# Fitting a helical minibinder to a DUF4783 domain

A methionine lay among the strands of our target, a DUF4783 domain-containing protein from the Bacteroidota/Chlorobiota group, offering its flexible, oily side chain alongside several tyrosines. Across that surface sat a 94-residue helical minibinder.

The target sequence: MKTIHKSIILFGLLSLLAGAQISNFSSGGRKQAKNPDPITAFKEIESGIKHADPAGFSKYLSENSYLSLPNGVTGYFSSNQSFYILKDFFKTFIPVTFSFTIPAGSKETVATGALVFESKGKRENATVYIALTYEGTTWRITQFMVN

The starting binder: SAPEEILEKVLKILERYGLGQYADLAEAMYEAYKEIYEKAKSSGSLEEFARESFDDLLKRMKRRIPEELKGVPEKTIKLIAFLFWVGAQQLARQ

Co-folded model of the target and the binder:
């Protein structure tokens, strides 16, 4: 239990990134000259989800993302693990429609979207919750939840 | 303190989403978050704080919603819980 989380958080940069992530989360409305608007990243992620195609947003997957999915997958994963987890997830939870709700002019790094999906021949609803963190030269998905 | 900073950010994000009228709700839900944080801190491991599943956090927060606020849309409650849950993951990475 605790050893697994310590192993996942083994890179010392994470404690600095946690502080930076809180700062990024906390300053989602703060504009810095070097951070681009996250809206393009959210729109590309939206398109990838709409098409059940995580390849469409795999460049935004963090090397340490927290995923929480209704198929029971929960925890921290590498970008490669996250890609295959989401690929398998969308084979079972097949998107019918998806769109984010992003307030006009928002610079926030958190967004939610309404997902209609088909599972076992039935259409059902969920909400997708995405948090982005600016890592290196691009936005990265650091939390991805479907609930 | 770190939990209070996260509450301030949750409130700011709600305002930007046009949900500022739910500030009292977010403060009520914050009490569950603060309890979990303080328990994890006093036990010497914030890893227990980070291991809180979204569903468990949501249930604990819903128990703190006073009767007069129970008419709030479920989607709004889940958004507030998600914002706190993101904050919990970030604090545990410190």
């Amino acid at each position: 239990m605790k050893t697994i989380h310590k192993s996942i958080i083994l890179f010392g940069l994470l404690s600095l990134l946690a502080g930076a992530q809180i700062s990024n989360f906390s300053s989602g409305g703060r504009k810095q000259a070097k951070n681009p608007d996250p809206i393009t990243a959210f729109k590309e992620i939206e398109s990838g989800i709409k098409h059940a195609d995580p390849a469409g947003f795999s460049k935004y997957l963090s090397e340490n993302s927290y995923l929480s999915l209704p198929n029971g997958v929960t925890g921290y994963f590498s970008s490669n693990q996250s890609f295959y987890i989401l690929k398998d997830f969308f084979k079972t939870f097949i998107p019918v429609t998806f769109s984010f709700t992003i307030p006009a002019g928002s610079k926030e790094t958190v967004a939610t979207g309404a997902l209609v999906f088909e599972s076992k021949g039935k259409r059902e609803n969920a909400t997708v919750y995405i948090a982005l963190t600016y890592e290196g030269t691009t936005w990265r998905i650091t939390q991805f939840m479907v609930n | 303190s770190a939990p209070e900073e996260i509450l301030e950010k949750v409130l700011k994000i709600l305002e930007r989403y046009g949900l500022g009228q739910y500030a009292d709700l977010a403060e009520a839900m914050y009490e569950a978050y603060k309890e979990i944080y303080e328990k994890a801190k006093s036990s010497g491991s914030l890893e227990e704080f980070a291991r809180e599943s979204f569903d468990d956090l949501l249930k604990r927060m819903k128990r703190r919603i006073p009767e007069e606020l129970k008419g709030v849309p479920e989607k709004t409650i889940k958004l507030i819980a998600f914002l706190f849950w993101v904050g919990a993951q970030q604090l545990a990475r410190q």

All structures were generated by a model, and all effects on binding were predicted from them, not measured. Each round made substitutions in the baseline, the best binder up to that point.

## Round 1: A92D+Q94Y

We began at the binder's tail, where neither A92 nor Q94 had a lasting partner. With A92D+Q94Y in place, predicted binding was about the same, so the baseline stayed. In a shifted pose, Y94 rested on target A20 and D92 grazed target I4, peripheral contacts that apparently added little.

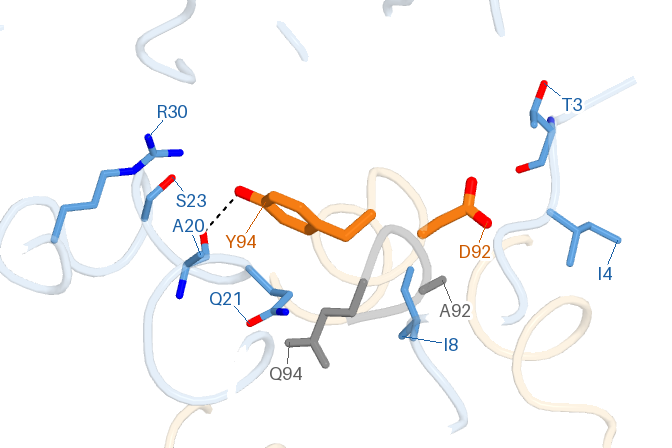
A92D+Q94Y near target I4 and A20, with old side chains gray, new ones orange and target residues blue. These views use one predicted model apiece and draw its polar contacts as dashes; a bond that most other predictions lack is treated as absent in the text.

## Round 2: Q90N

Q90, on binder helix 5, lay against target Q21. Our model suggested that Q90N enhanced recognition, and it entered the baseline. The binder moved, leaving N90 just brushing target T133 and Q143. Asparagine keeps the amide on a shorter stalk, which may have eased the fit, though such faint contacts explained little.

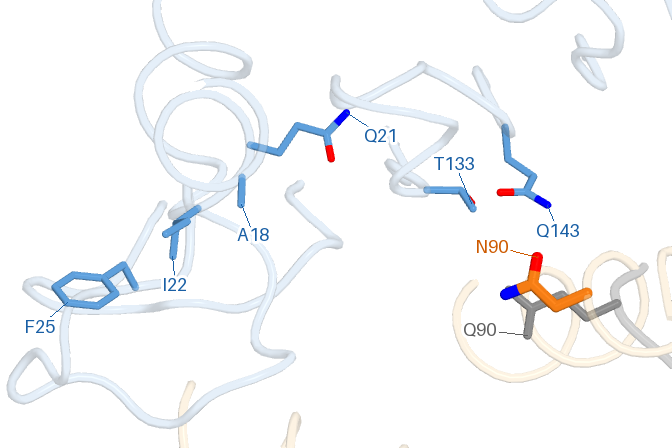
Q90N with target Q21, F25, T133 and Q143.

## Round 3: W85F

On the same helix, W85 leaned on target Y66 and Q143. Once W85F was introduced, the predicted interaction strengthened, and the substitution was kept. F85 held both partners. As the pose adjusted, binder R51 reached target Y76, and binder F54 gained packing and a backbone hydrogen bond with target Y66, while binder Y17 left target E108. The smaller ring plausibly let its neighbors settle against the tyrosines.

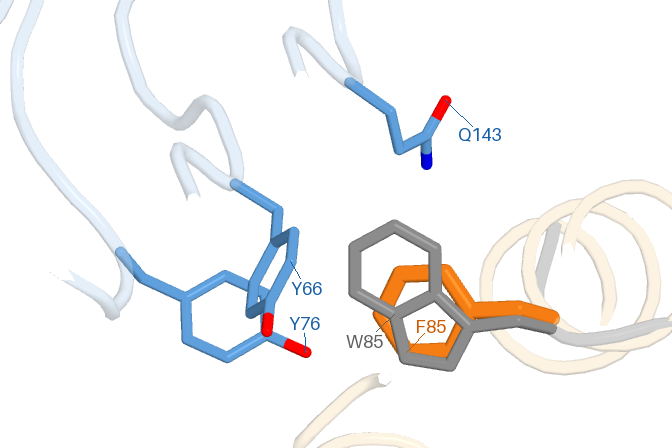
W85F beside target Y66, Y76 and Q143.

## Round 4: E5Y+F82K

E5, on helix 1, had no regular contact, whereas F82, on helix 5, nestled among target V110, Y129, I130, A131, Q143 and M145. With E5Y+F82K in place, the binder was predicted to bind far worse, and both were discarded. No reliable pose emerged. Burying a charge in that largely nonpolar patch was the likely cost, although F82K was not tested alone.

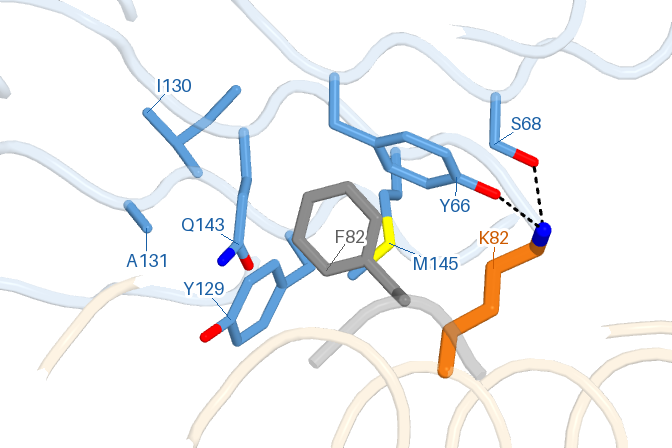
F82K among target Y129, I130, A131 and M145.

## Round 5: Y17R

Y17, on helix 1, touched target P103 and hydrogen-bonded to the backbone of target V110. Our model suggested that Y17R hardly affected recognition, so the baseline held. Arginine preserved the hydrogen bond and formed a salt bridge with target E108, but the P103 contact went, as did binder R16's packing against E108. Gains and losses may have cancelled.

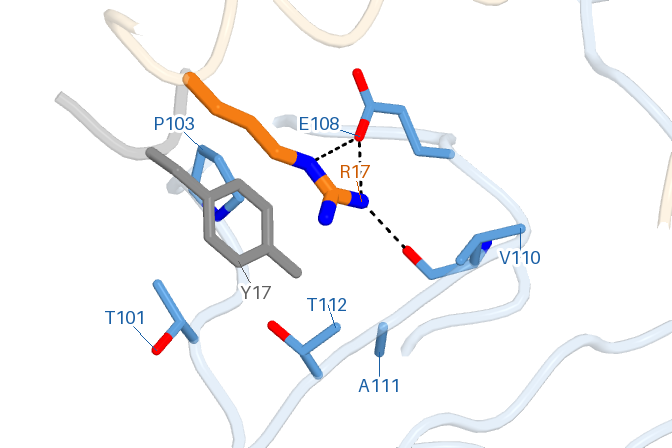
Y17R with target P103, E108 and V110.

## Round 6: E5F+E68L+L69Y

Neither E5 nor the binder's loop residues E68 and L69 consistently reached the target. Once E5F+E68L+L69Y was introduced, the modelled interaction remained much as before, and none was retained. The replacements found no partners either, which probably explained the result, although binder N90 shifted onto target N24.

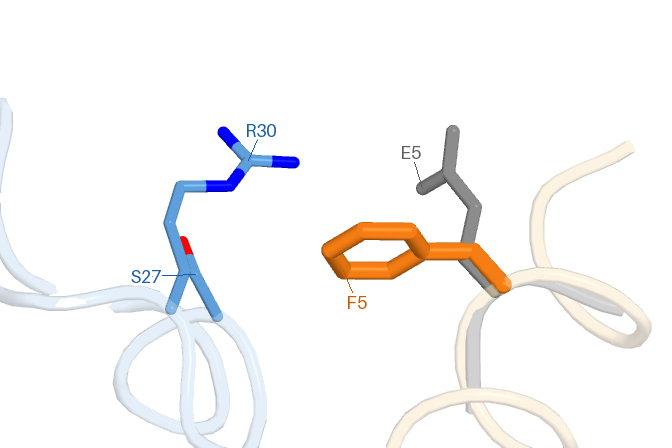
E5F with target S27 and R30.

## Round 7: K9F+F85E

K9, on helix 1, had no settled partner, while F85 sat against target Y66 and Q143. With K9F+F85E in place, predicted binding worsened, and the pair was dropped. F9 skimmed target V110, and E85 made only a backbone hydrogen bond to target Q143. Despite new contacts elsewhere, binder R51 and F54 lost their packing on target Y76 and Y66. Removing the ring at 85 plausibly loosened this aromatic cluster, though K9F could have contributed.

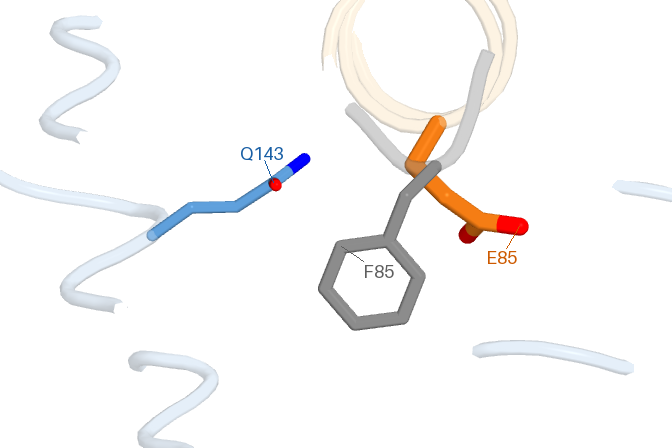
F85E beside target Q143.

## Round 8: L79V+F82V+R93Q

On helix 5, L79 lightly touched target T112 and Y129, and F82 filled its nonpolar patch. Just beyond, R93 hydrogen-bonded to the target's N64 backbone, paired with its E135 and rested on its T142. Our model suggested that L79V+F82V+R93Q severely hindered recognition, so the baseline stood. There was no trustworthy pose to inspect. Valine at 82 may have left a cavity, but valines also suit helices poorly, and Q93 could not form a salt bridge.

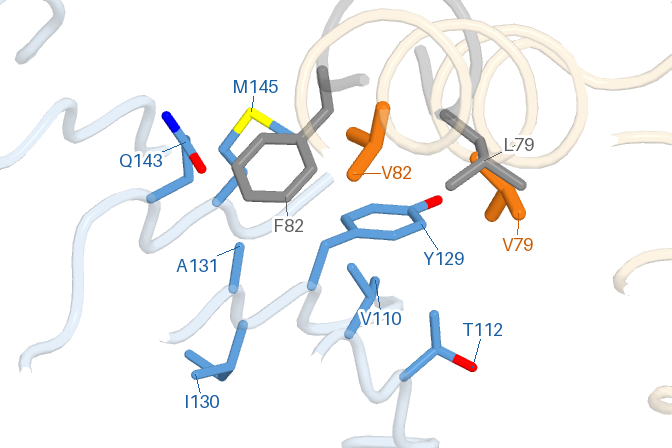
L79V+F82V with target V110, T112, Y129 and M145.

## Round 9: D56E

D56, on helix 4, made no sustained contact. Once D56E was introduced, the predicted interaction persisted essentially unaltered, as did the baseline. E56 also stayed clear of the target, so lengthening the acid presumably offered nothing.

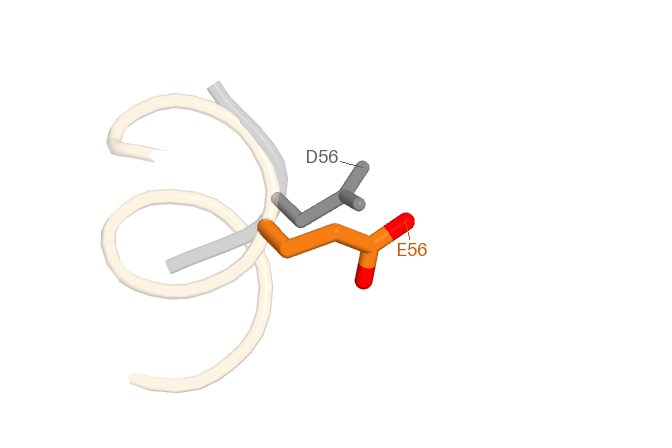
D56E, with no target residue near enough to show.

## Round 10: R16D

R16, on helix 1, lay against target E108 and formed a salt bridge with it. With R16D in place, the binder was expected to bind about equally well, and the baseline kept arginine. D16 put like charges together, while the shifted pose brought binder Y17 onto E108 and took binder R51 off target Y76. The salt bridge was perhaps worth little, as is common where water competes for the charges.

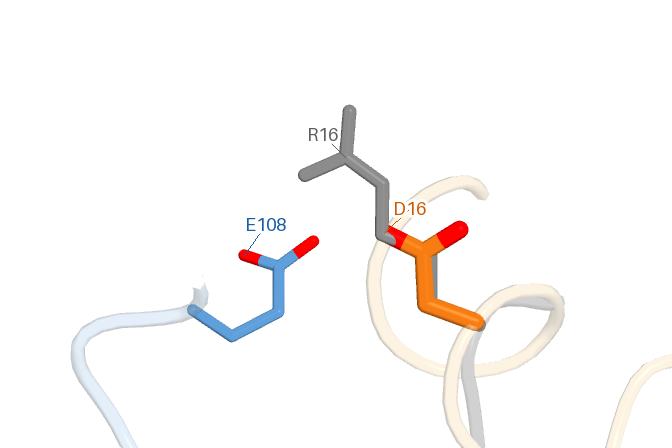
R16D beside target E108.

## Round 11: E5R+R51G+N90E

E5 lacked a partner, N90 brushed target T133, and R51, on helix 3, met target Y76 through packing and a backbone hydrogen bond. Our model suggested that E5R+R51G+N90E left recognition about level, and the set was not adopted. R5 grazed target I8 and E90 lay on target L16, but G51 lost Y76, and binder R93 lost its salt bridge to target E135. Those contacts were perhaps dispensable, or offset by the new ones.

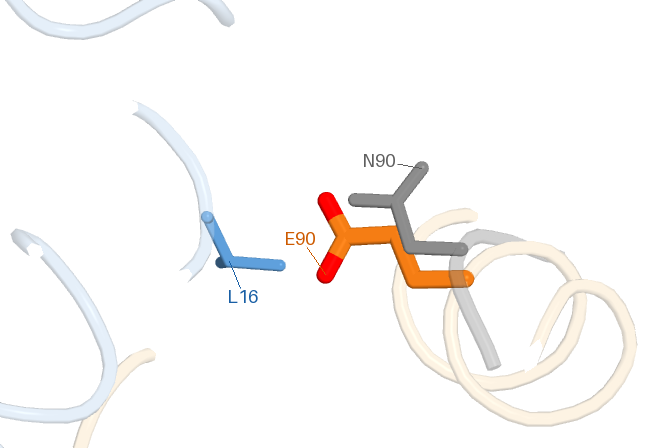
N90E beside target L16.

## Round 12: I13M+Y17R+L83I

On helix 1, I13 touched target E108, and Y17 met target P103 and the V110 backbone. L83 reached V110 from helix 5. Once I13M+Y17R+L83I was introduced, the computed interaction strengthened, giving a new baseline.

M13 spanned target E108 and V110, and R17 paired with E108 while keeping the backbone hydrogen bond. I83 had no stable contact, and binder K78 gained packing on target Y129. Since Y17R alone had been neutral, the gain probably needed at least one of its companions, perhaps the flexible methionine taking over at V110.

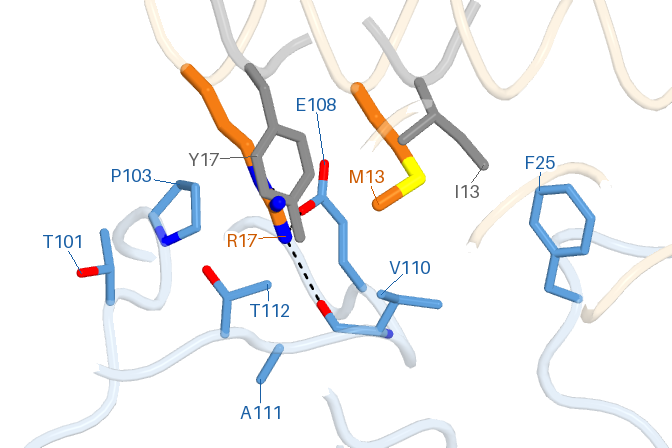
I13M+Y17R with target P103, E108 and V110.

## Round 13: R16N+L69Q+F82N

By now R16 touched target S106 as well as pairing with E108, L69 met target M1, and F82 occupied its usual patch. With R16N+L69Q+F82N in place, predicted binding was far worse, and all were rejected. The binder could not be placed with confidence. Positions 16 and 69 had tolerated other substitutions, so suspicion fell on the small, polar asparagine at 82.

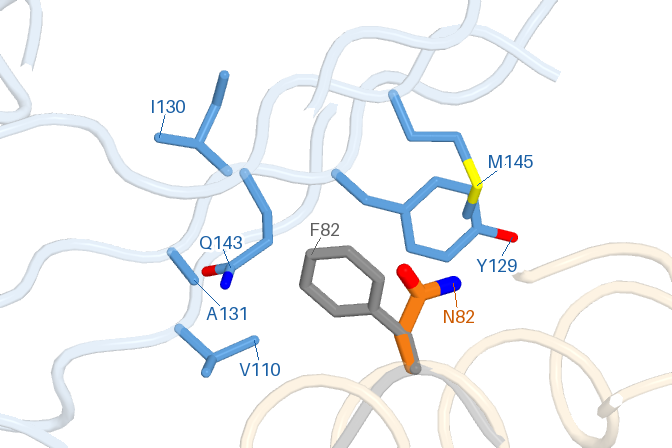
F82N among target V110, Y129, A131 and M145.

## Round 14: Y33F+S53M

Y33, on helix 2, had no regular target partner, and S53, in the loop before helix 4, only skimmed target Y66 and T74. Our model suggested that Y33F+S53M enhanced recognition, and both were carried forward.

M53 now packed against Y66 and T74, while F33 stayed off the interface. Binder R51 and R93 lost hydrogen bonds to target Y76 and N64, and binder Q89 lost packing on target Q143. Methionine's longer nonpolar reach was the likelier source of the gain, though an internal effect of Y33F remained possible.

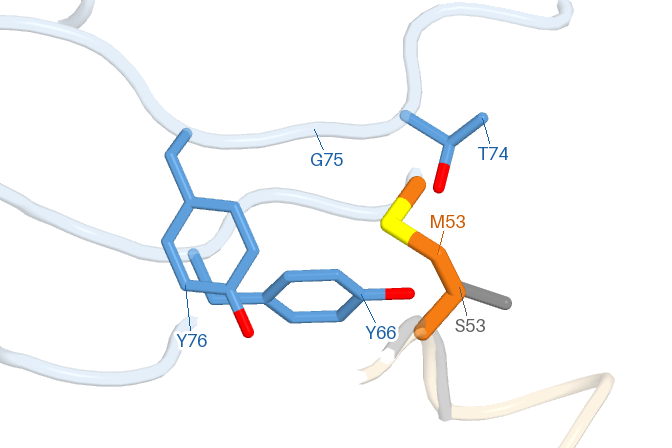
S53M with target Y66, T74, G75 and Y76.

## Round 15: K9W+F54L+F82Y

K9 grazed target T109, and F82 remained in its patch. F54, on helix 4, lay against target Y66 and M145, with a backbone hydrogen bond to Y66. Once K9W+F54L+F82Y was introduced, the predicted interaction weakened sharply, and the baseline was retained. No dependable pose was found. The patch may have had no room for tyrosine's hydroxyl, but losing the ring at 54 or adding bulk at 9 could also have mattered.

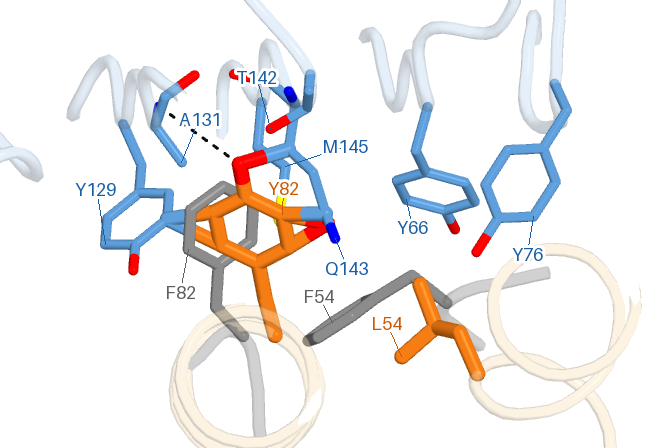
F54L+F82Y with target Y66, Y129, Q143 and M145.

## Round 16: R51H

R51 now made only glancing contact with target Y76. With R51H in place, modelled binding was about the same, so arginine stayed. Histidine touched Y76 just as lightly, suggesting that neither side chain contributed much.

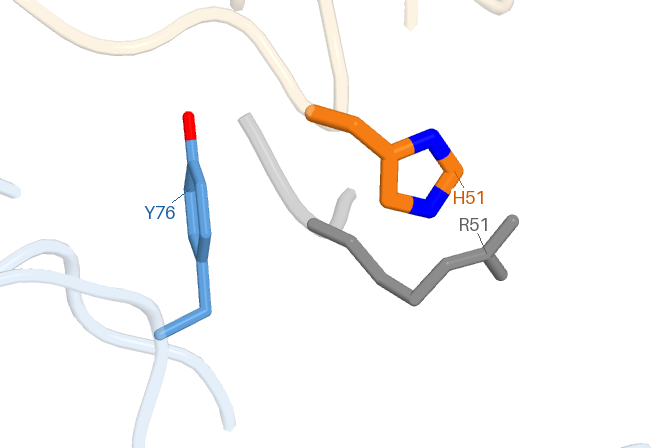
R51H beside target Y76.

## Round 17: E8D

E8, on helix 1, had no persistent contact. Our model suggested that E8D made little difference to recognition, and it was not kept. The shorter acid likewise found no partner, the probable reason that so little changed.

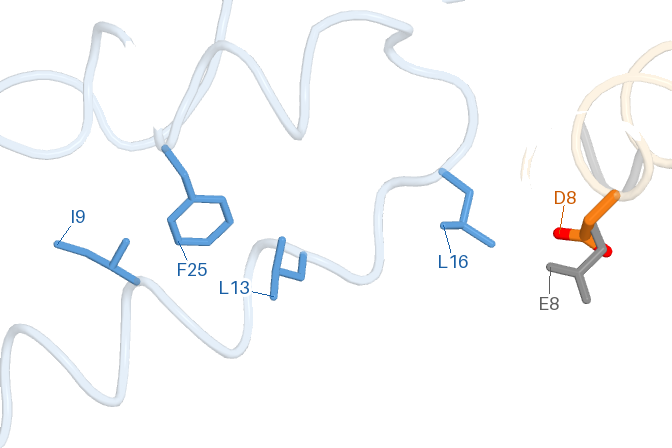
E8D with target I9, L13, L16 and F25.

## What the predictions favored

The best design emerged from round 14 and carried I13M+Y17R+Y33F+S53M+L83I+W85F+Q90N. It was predicted to bind far better than the starting binder, with a confidently modelled interface.

Its sequence: SAPEEILEKVLKMLERRGLGQYADLAEAMYEAFKEIYEKAKSSGSLEEFAREMFDDLLKRMKRRIPEELKGVPEKTIKLIAFIFFVGAQNLARQ

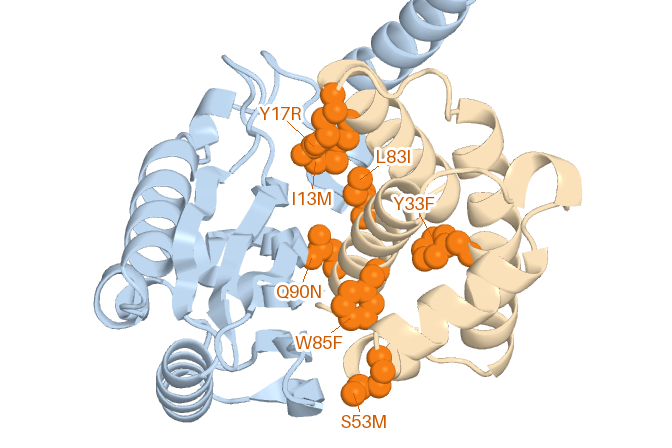
The final complex, with the target pale blue, the binder pale orange and side chains that differ from the start as orange spheres.

At the center, the predictions favored phenylalanine at binder position 82, seated among target V110, Y129, I130, A131, Q143 and M145. Binder F54, F85 and V86 extended the nonpolar surface, with phenylalanine preferred over tryptophan at 85, and M53 reached target Y66 and T74.

Around that core, the favored design used long side chains. Binder K78 hydrogen-bonded to target N147, and binder Q89 to target Y76 and Q143, though neither was varied. Binder M13, R16 and R17 gathered at target E108, yet adding or removing a salt bridge there did little alone, as did changes confined to residues off the interface.

The predictions argued chiefly against disturbing the aromatic core. The design with an acid at 85 fared worse, and those with lysine, valine, asparagine or even tyrosine at 82 fared far worse, always alongside other substitutions. They favored plain aromatic rings against the target's strands, with charges kept to the rim.